Engineer: What stands out on this target is a tryptophan set between two prolines, just after a run of acidic residues. The protein is toluene-4-monooxygenase system protein B, part of a bacterial enzyme system that oxidizes toluene. Target sequence: MSAFPILSRFQFDCHVKVVEAEPAQDMDALAAACAYHSIGLHVADQPGKILRIRPTTDGDDAEPWPRNMTVGEAGLKHYECIDIYFTDPGAA
The binder is a nanobody, numbered sequentially along its chain. Starting design, and first baseline: QVQLVESGGGLVQSGDSLRLSCTASGRRIGNLVMGWYRQAPGKRRELVADIQYGKPPNYADSVKGRFTISRDNTKDTVYLQMNSLKPEDTAVYYCNALRTLTGTEYWGKGTQVTVSS

Predicted starting complex, target first:
């Protein structure tokens, strides 16, 4: 399975970014890839927080995908919009 | 809003197999607990199987070794493979989705499975 584009809606970034996703990446790796295009450019880093990913279509109260779930296991689709957001470590 | 649509029910003979499908719309399912329940006439709805990422699937004792739950998150679909069907498996089978953070549940309308002897 090959790399494909997704749409990153990173918390506090006013731009939606196209980011390359790979099926073998887990959610933490995908979050880091998304952060590369947002933190330090349009978004300040928040030390002590972690990043989580939830489907944009499910709304701001949606459960995040598990951190160790891969892009392939989650079933992410080409050009799917995802939310990446800061949260406290150990938050569900 | 979230909708769950079951399919694959029908009338079969004892010993036959059926595969139920449940497709979700309005929400992605990869981060939910997905399950199958059944209700026979005059009985309470009972858990048949559920599946959650990172845990082994859970089964009712009455179906262990005969039924298999699986999911395809790309299709937002959960399946129940039912082998070696018995007349006591006759019921309406319901798809269920549970949000782990809120405890909110979504239910399908159900699909009838009838197993004749």
């Amino acid at each position: 399975m090959s790399a494909f584009p997704i749409l990153s809606r990173f918390q506090f970034d006013c731009h939606v970014k196209v980011v390359e996703a790979e099926p073998a990446q887990d959610m933490d790796a995908l979050a880091a890839a998304c952060a590369y295009h947002s933190i330090g450019l349009h978004v300040a880093d928040q030390p002590g927080k972690i990043l989580r990913i939830r489907p944009t279509t499910d709304g701001d109260d949606a459960e995040p995908w598990p951190r160790n779930m891969t892009v392939g296991e989650a079933g992410l689709k080409h050009y799917e919009c995802i939310d990446i957001y800061f949260t406290d470590p150990g938050a569900a | 809003q979230v909708q769950l649509v079951e399919s694959g029910g029908g009338l079969v003979q004892s010993g036959d197999s059926l595969r139920l499908s449940c497709t979700a719309s309005g929400r992605r399912i990869g981060n939910l607990v997905m399950g199958w329940y059944r209700q026979a006439p005059g009985k309470r709805r009972e858990l048949v199987a559920d599946i959650q990422y990172g845990k082994p699937p859970n089964y009712a004792d009455s179906v262990k070794g005969r039924f298999t739950i699986s999911r395809d998150n790309t299709k937002d679909t959960v399946y129940l493979q039912m082998n070696s069907l018995k007349p006591e498996d006759t019921a309406v089978y319901y798809c269920n989705a549970l949000r782990t953070l809120t405890g909110t549940e979504y239910w399908g309308k159900g699909t009838q499975v009838t197993v004749s002897s």

Analyst: That tryptophan is the target's Trp65, and Asp58, Asp61 and Glu63 are the acids close by. Every structure and binding outcome we discuss is computed, not measured, and could be wrong.

Engineer: Take lysine in place of Asn31, in CDR1. Asn31's side chain hydrogen-bonds to the backbone of the target's Glu63 and packs against Glu63 and Trp65. Would swapping the baseline for this variant improve our hit against the target?

Analyst: No, the prediction is a setback, so the baseline stays. Lys31 gains a salt bridge with the target's Asp58 and lies against Pro55, Glu63, Pro64 and Trp65. However, its hydrogen bond to Glu63 disappears, as do two that the binder's backbone makes to Glu63 from Thr100 and Leu101. The new charge pair probably doesn't repay those losses.

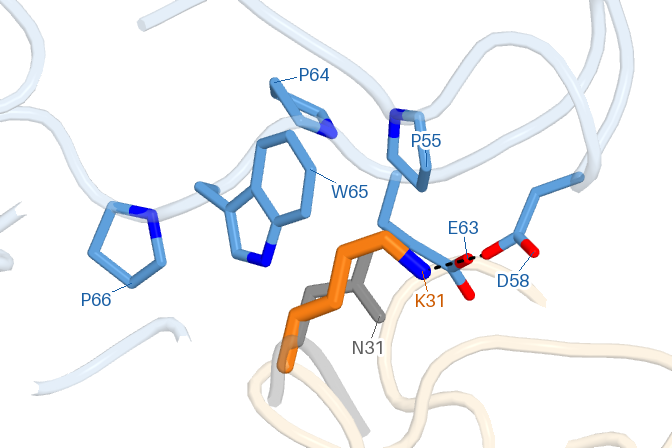
Lysine in place of Asn31, with the old side chain gray, the new one orange, and the target's Pro55, Asp58, Glu63, Pro64, Trp65 and Pro66 blue. These views use one predicted model apiece and draw its polar contacts as dashes; only those that persist from model to model count as bonds in the text.

Engineer: Next, three substitutions together: lysine in place of Arg28 and of Gly30, both in CDR1, and of Arg99 in CDR3. Arg28 packs on the target's Pro55, bonds to Gly75's backbone, and pairs with Glu80 despite Lys77 nearby; its own backbone bonds to Asp58. Gly30 only grazes Trp65 and Met69. Arg99 forms salt bridges with Asp61 and Glu63, packs on Glu63, and bonds to Asp61's backbone. Is binding preserved, improved or reduced?

Analyst: Reduced, and by a wide margin, in the prediction. The baseline is unchanged. The model finds no dependable placement for this variant, so there are no new contacts to read. Positive charge survives at 28 and 99, which hints that charge alone isn't enough, but three changes at once leave the cause open.

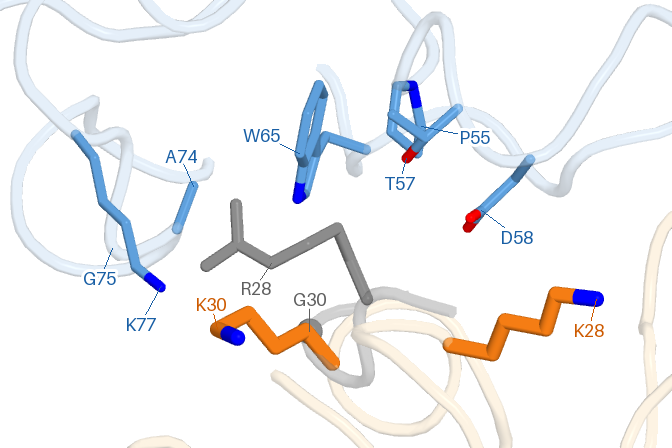
Lysine in place of Arg28 and Gly30, beside the target's Pro55, Thr57, Asp58, Trp65, Ala74, Gly75 and Lys77.

Engineer: Another trio: phenylalanine in place of Tyr53 in CDR2, with serine in place of Arg99 and tyrosine in place of Thr100, both in CDR3. Tyr53 packs on the target's Pro66, Asn68, Met69 and Glu73, and hydrogen-bonds to Asn68's backbone and to Glu73. Arg99 holds Asp61 and Glu63, and Thr100's backbone bonds to Glu63. Should this set go into the affinity-maturation round?

Analyst: No; it is predicted to undermine binding, and the baseline holds. Phe53 keeps the packing but not the hydrogen bonds. Ser99 keeps just one hydrogen bond to the target's Glu63, and Tyr100 brushes the same residue. Losing arginine's charge beside two acids is a plausible cost, though the trio can't show which change matters.

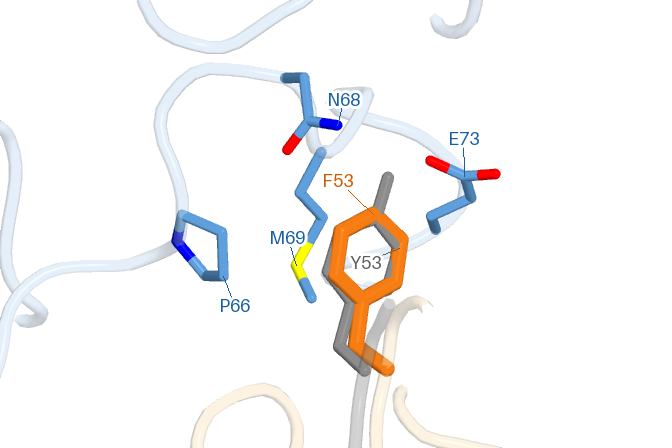
Phenylalanine in place of Tyr53, beside the target's Pro66, Asn68, Met69 and Glu73.

Engineer: Now lysine in place of Arg27 and methionine in place of Gly30, both in CDR1, plus asparagine in place of Arg99 in CDR3. Arg27 packs on the target's Asp58 and forms a salt bridge with it; Gly30 and Arg99 are as before. How does binding shift, if at all?

Analyst: It shifts sharply downward, by prediction, and the baseline remains. Again the modelled interface is too uncertain to yield contacts. Asparagine can't replace arginine's charge near the target's Asp61 and Glu63, but the other two substitutions may contribute as well.

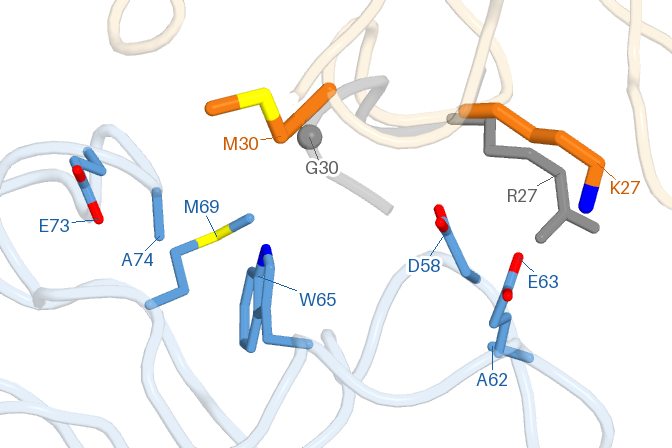
Lysine in place of Arg27 and methionine in place of Gly30, beside the target's Asp58, Ala62, Glu63, Trp65, Met69, Glu73 and Ala74.

Engineer: A single substitution in CDR1: tyrosine in place of Leu32, which has only slight contact with the target's Glu63. Is this variant a weaker or stronger partner for the target?

Analyst: Much weaker, the prediction says, so Leu32 stays. Tyr32 has no lasting contact with the target. Thr100 gains a hydrogen bond to Glu63, while Arg99 loses its salt bridge and packing there. The bulkier, more polar ring may disturb the neighboring loop, an indirect effect.

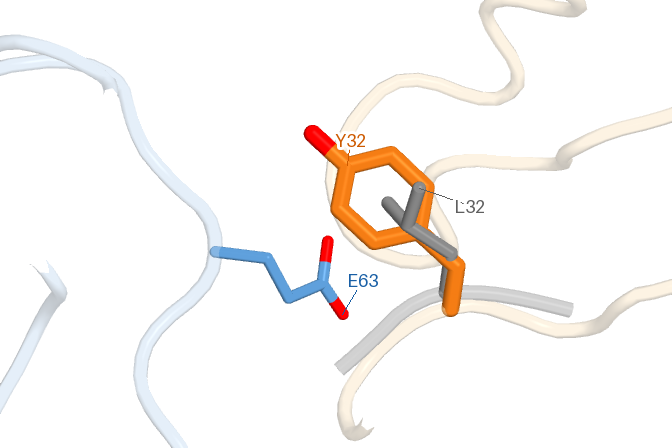
Tyrosine in place of Leu32, beside the target's Glu63.

Engineer: Here is lysine in place of Arg28 by itself. Arg28 is the CDR1 residue reaching the target's Pro55, Gly75 and Glu80. Statement: this substitution would impair recognition of the target. True?

Analyst: True; recognition is predicted to be badly impaired, and Arg28 remains in the baseline. No trustworthy position emerges for Lys28. Since the charge is unchanged, the likely loss is arginine's broader head group, which can serve several partners at once.

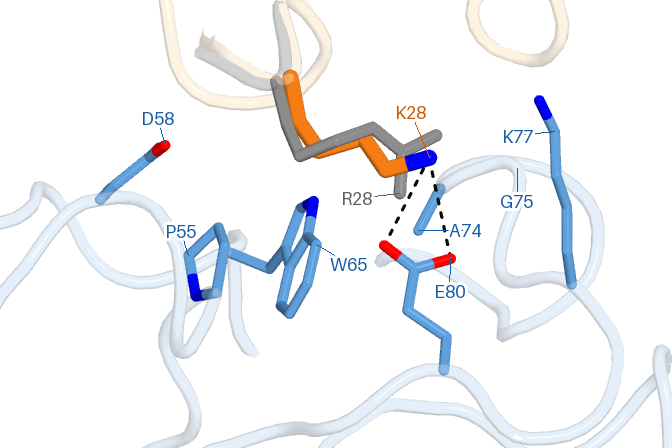
Lysine in place of Arg28, beside the target's Pro55, Asp58, Trp65, Ala74, Gly75, Lys77 and Glu80.

Engineer: Three more together: aspartate in place of Arg27 in CDR1, proline in place of Tyr53 in CDR2, and isoleucine in place of Thr100 in CDR3. They replace the salt bridge to the target's Asp58, the aromatic packing around Met69, and a residue whose backbone bonds to Glu63. Would this variant improve on the baseline?

Analyst: No, a severe setback is predicted, and nothing carries forward. The model can't place the new side chains reliably. Aspartate would put negative charge near the target's Asp58, which should repel, and proline lacks an aromatic ring. Their shares can't be separated.

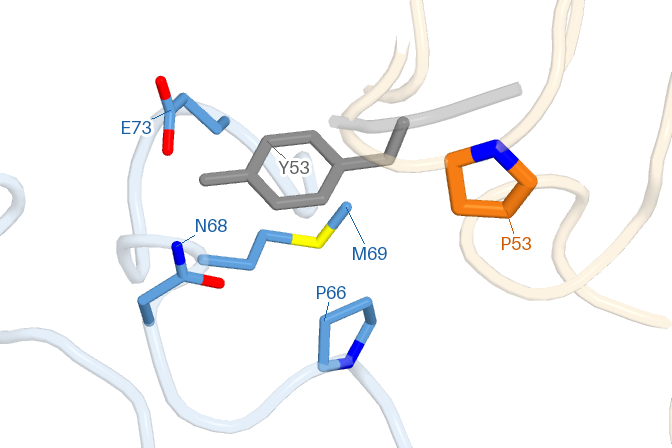
Proline in place of Tyr53, laid onto the earlier design's pose, beside the target's Pro66, Asn68, Met69 and Glu73.

Engineer: Consider lysine in place of Gly30 in CDR1, with asparagine in place of Arg99 and tyrosine in place of Thr100 in CDR3. The old residues are, in turn, a light touch on the target's Trp65 and Met69, the partner of Asp61 and Glu63, and a backbone bond to Glu63. Is binding preserved, improved or reduced?

Analyst: Strongly reduced, as predicted, leaving the baseline where it was. No clear set of contacts comes out of the model. The lost charge at 99 is a reasonable suspect, not an isolated one.

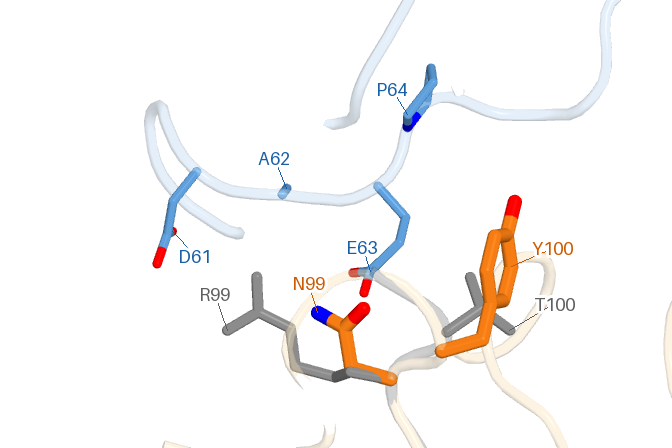
Asparagine in place of Arg99 and tyrosine in place of Thr100, laid onto the earlier design's pose, beside the target's Asp61, Ala62, Glu63 and Pro64.

Engineer: Back to CDR1, with asparagine in place of Arg28, the residue that pairs with the target's Glu80 and packs on Pro55. Should it go into the affinity-maturation round?

Analyst: No; it is predicted to undermine binding heavily, so arginine stays. Asn28 gets no convincing placement. It is shorter and uncharged, so it probably can't span the same partners or pair with Glu80.

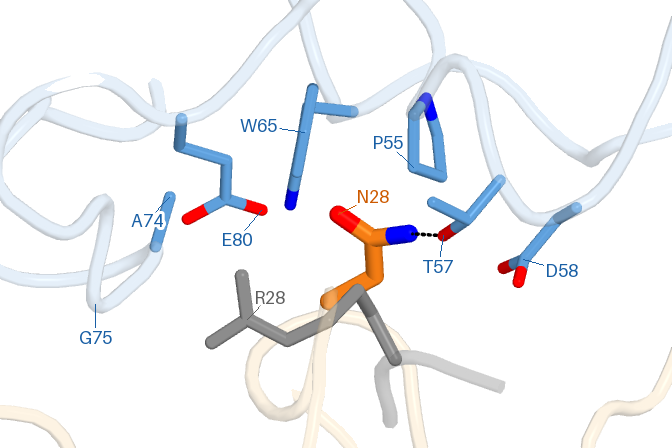
Asparagine in place of Arg28, beside the target's Pro55, Thr57, Asp58, Trp65, Ala74, Gly75 and Glu80.

Engineer: In CDR3, alanine in place of Thr100, whose backbone hydrogen-bonds to the target's Glu63. How does binding shift, if at all?

Analyst: It doesn't shift appreciably in the prediction, and the baseline keeps threonine. Ala100 has no stable target contact, and Leu101's backbone bond to Glu63 goes too. These bonds seem to add little, perhaps because Arg99 still holds the same acid.

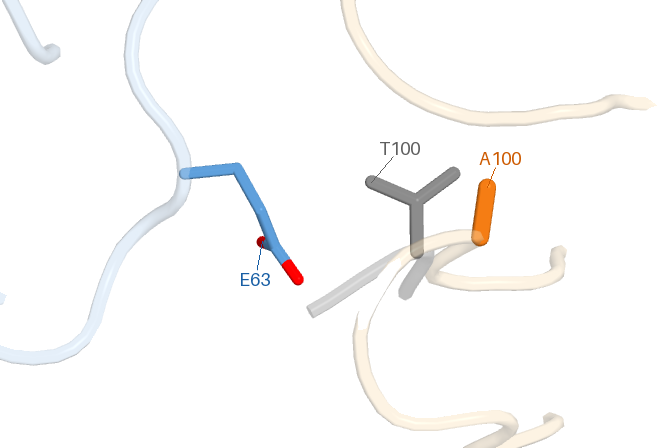
Alanine in place of Thr100, beside the target's Glu63.

Engineer: Position 28 again, now tyrosine in place of Arg28, giving up the positive charge near the target's Glu80. Is this variant a weaker or stronger partner?

Analyst: Far weaker, according to the prediction; Arg28 stays. Tyr28 does find contacts, packing on the target's Pro55, Trp65, Leu76 and Glu80 and hydrogen-bonding to Glu80. Even so, the salt bridge there is gone, and Arg99 loses its own with Glu63. Aromatic packing apparently can't stand in for arginine's charge.

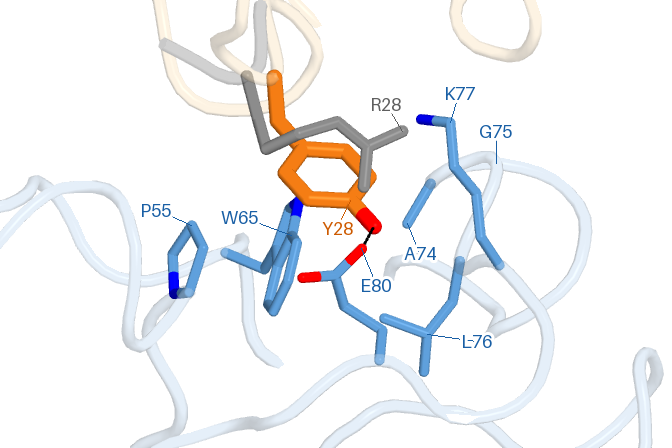
Tyrosine in place of Arg28, beside the target's Pro55, Trp65, Ala74, Gly75, Leu76, Lys77 and Glu80.

Engineer: Now isoleucine in place of Arg99 alone, in CDR3, where arginine pairs with the target's Asp61 and Glu63. Statement: this substitution would impair recognition. True?

Analyst: True, recognition is predicted to be impaired, and Arg99 is retained. Ile99 merely skims Glu63. Arg27 picks up a salt bridge with Asp61, and Thr100 a hydrogen bond to Glu63, but these don't appear to compensate. An uncharged, greasy side chain is a poor match for two acids.

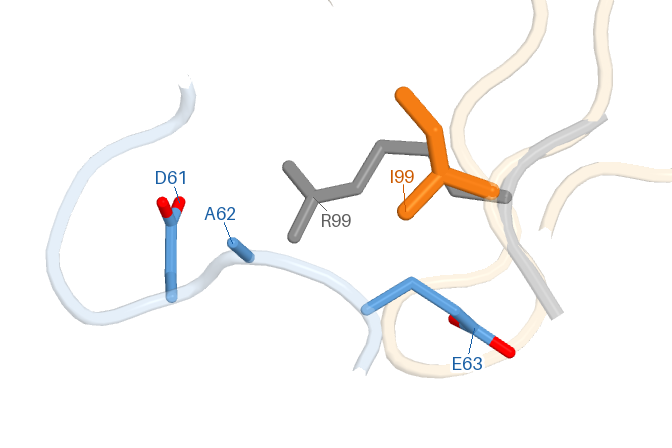
Isoleucine in place of Arg99, beside the target's Asp61, Ala62 and Glu63.

Engineer: Isoleucine in place of Gly30, alone in CDR1. Glycine makes only marginal contact with the target's Trp65 and Met69. Would swapping the baseline for this variant improve our hit?

Analyst: No, the prediction is a large setback, and glycine stays. The model offers no firm pose. Isoleucine is much bulkier than glycine, so crowding is the likeliest explanation.

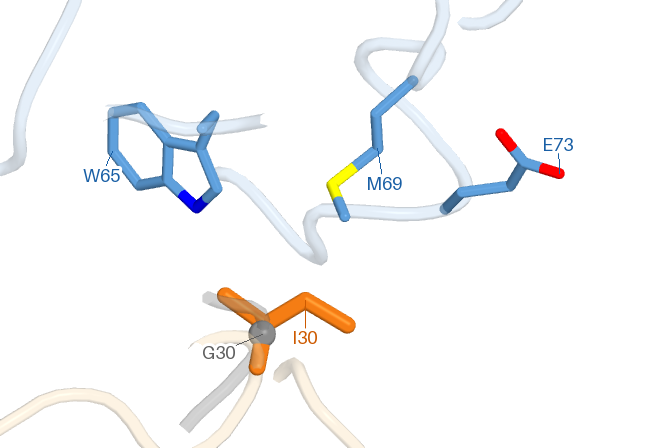
Isoleucine in place of Gly30, beside the target's Trp65, Met69 and Glu73.

Engineer: Phenylalanine in place of Tyr53, this time by itself in CDR2. Tyrosine packs on the target's Pro66, Asn68, Met69 and Glu73 and hydrogen-bonds to Asn68's backbone and to Glu73. Is binding preserved, improved or reduced?

Analyst: Improved, by prediction, so Phe53 enters the baseline. It packs on the same four residues without either hydrogen bond. Perhaps burying the ring matters more here than those bonds, since phenylalanine has no hydroxyl to strip of water.

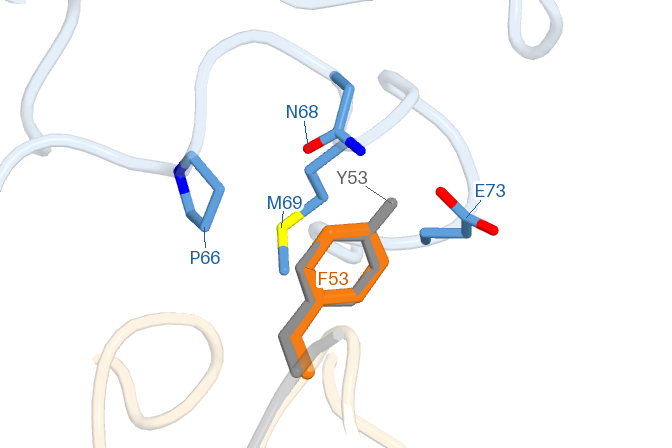
Phenylalanine in place of Tyr53, beside the target's Pro66, Asn68, Met69 and Glu73.

Engineer: On that new baseline, arginine in place of Leu101 in CDR3. Leucine packs on the target's Glu63 and Ala92. Should it go into the affinity-maturation round?

Analyst: Optional; predicted binding is about the same, so the baseline keeps leucine. Arg101 hydrogen-bonds to the backbone of the target's Asp61 and Ala62, packs on Asp61 and Glu63, and gives up Ala92. The new polar contacts may simply offset the lost packing.

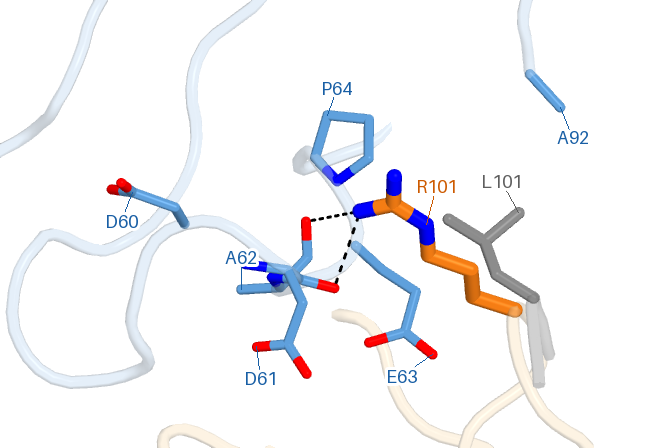
Arginine in place of Leu101, beside the target's Asp60, Asp61, Ala62, Glu63, Pro64 and Ala92.

Engineer: The same arginine in place of Leu101, now with alanine in place of Gly30 in CDR1 and isoleucine in place of Pro57 in CDR2. Gly30 grazes the target's Trp65 and Met69, while Pro57 has no steady target contact. How does binding shift?

Analyst: It shifts upward in the prediction, and all three substitutions join the baseline. Ala30 packs on the target's Met69 and Ala74. Arg101 bonds to Ala62's backbone and packs on Glu63, Ile57 still makes no steady contact, and Asn31 loses its packing on Glu63. Alanine's small methyl group may help, but the trio doesn't isolate it.

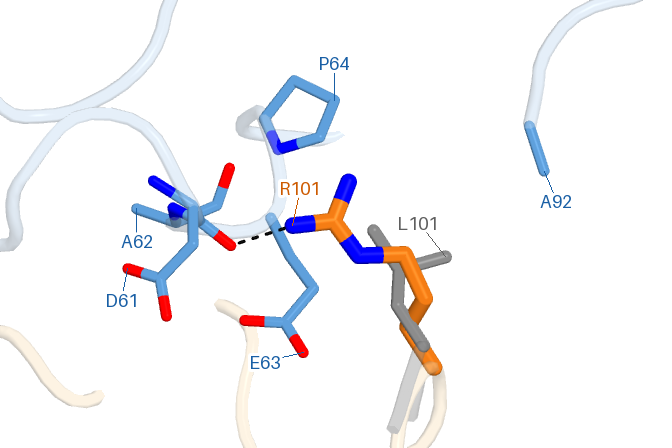
Arginine in place of Leu101, beside the target's Asp61, Ala62, Glu63, Pro64 and Ala92.

Engineer: From there, leucine in place of Phe53, the CDR2 ring packed on the target's Pro66, Asn68, Met69 and Glu73. Is this variant a weaker or stronger partner?

Analyst: Much weaker, on the prediction, so Phe53 stays. Leu53 packs only on Met69, and Arg99 loses its packing on Glu63. Leucine is greasy too, so what seems to be missing is the broad, flat aromatic ring.

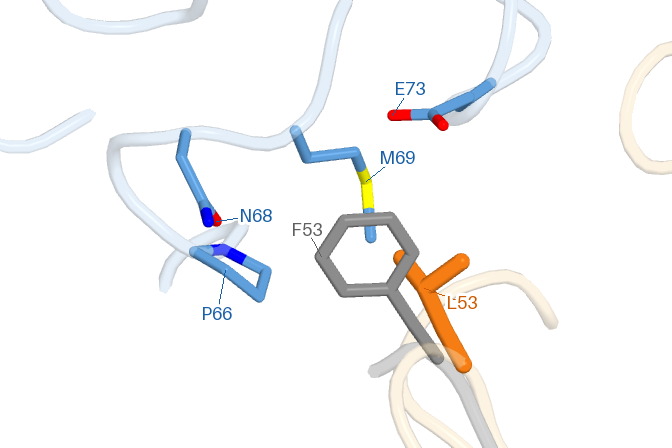
Leucine in place of Phe53, beside the target's Pro66, Asn68, Met69 and Glu73.

Engineer: Which design leads overall, and what does this target want from a binder?

Analyst: The leader carries Ala30, Phe53, Ile57 and Arg101, and is predicted to bind far better than the starting design: QVQLVESGGGLVQSGDSLRLSCTASGRRIANLVMGWYRQAPGKRRELVADIQFGKPINYADSVKGRFTISRDNTKDTVYLQMNSLKPEDTAVYYCNALRTRTGTEYWGKGTQVTVSS

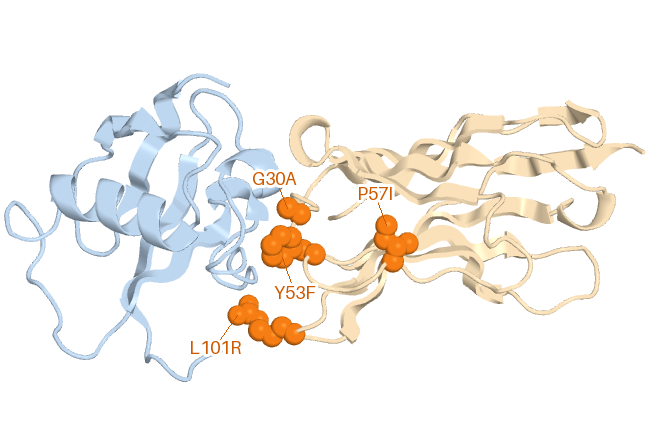
The whole complex, with the target pale blue, the binder pale orange, and the side chains that differ from the start as orange spheres.

Analyst: The predictions favor arginine at 28, where lysine, asparagine and tyrosine each fare far worse alone. They favor arginine at 99 too, facing the target's Asp61 and Glu63; isoleucine alone is worse there, while lysine, serine and asparagine were tried only in losing combinations. Arg27 pairs with Asp58, but its replacements were never tested singly.

Position 53 wants a flat aromatic ring against the target's Pro66, Asn68, Met69 and Glu73: phenylalanine over tyrosine, and leucine to be avoided. Position 30 needs something small. Isoleucine alone is heavily penalized, and alanine is accepted within a winning trio, though its own effect is unproven. Asparagine suits 31 better than lysine, and leucine suits 32 better than tyrosine.

Positions 100 and 101 look more forgiving, since alanine at 100 and arginine at 101 each change little alone. The benefit of isoleucine at 57 remains unresolved. Above all, the predictions advise against trading away the arginines at 28 and 99 or crowding position 30.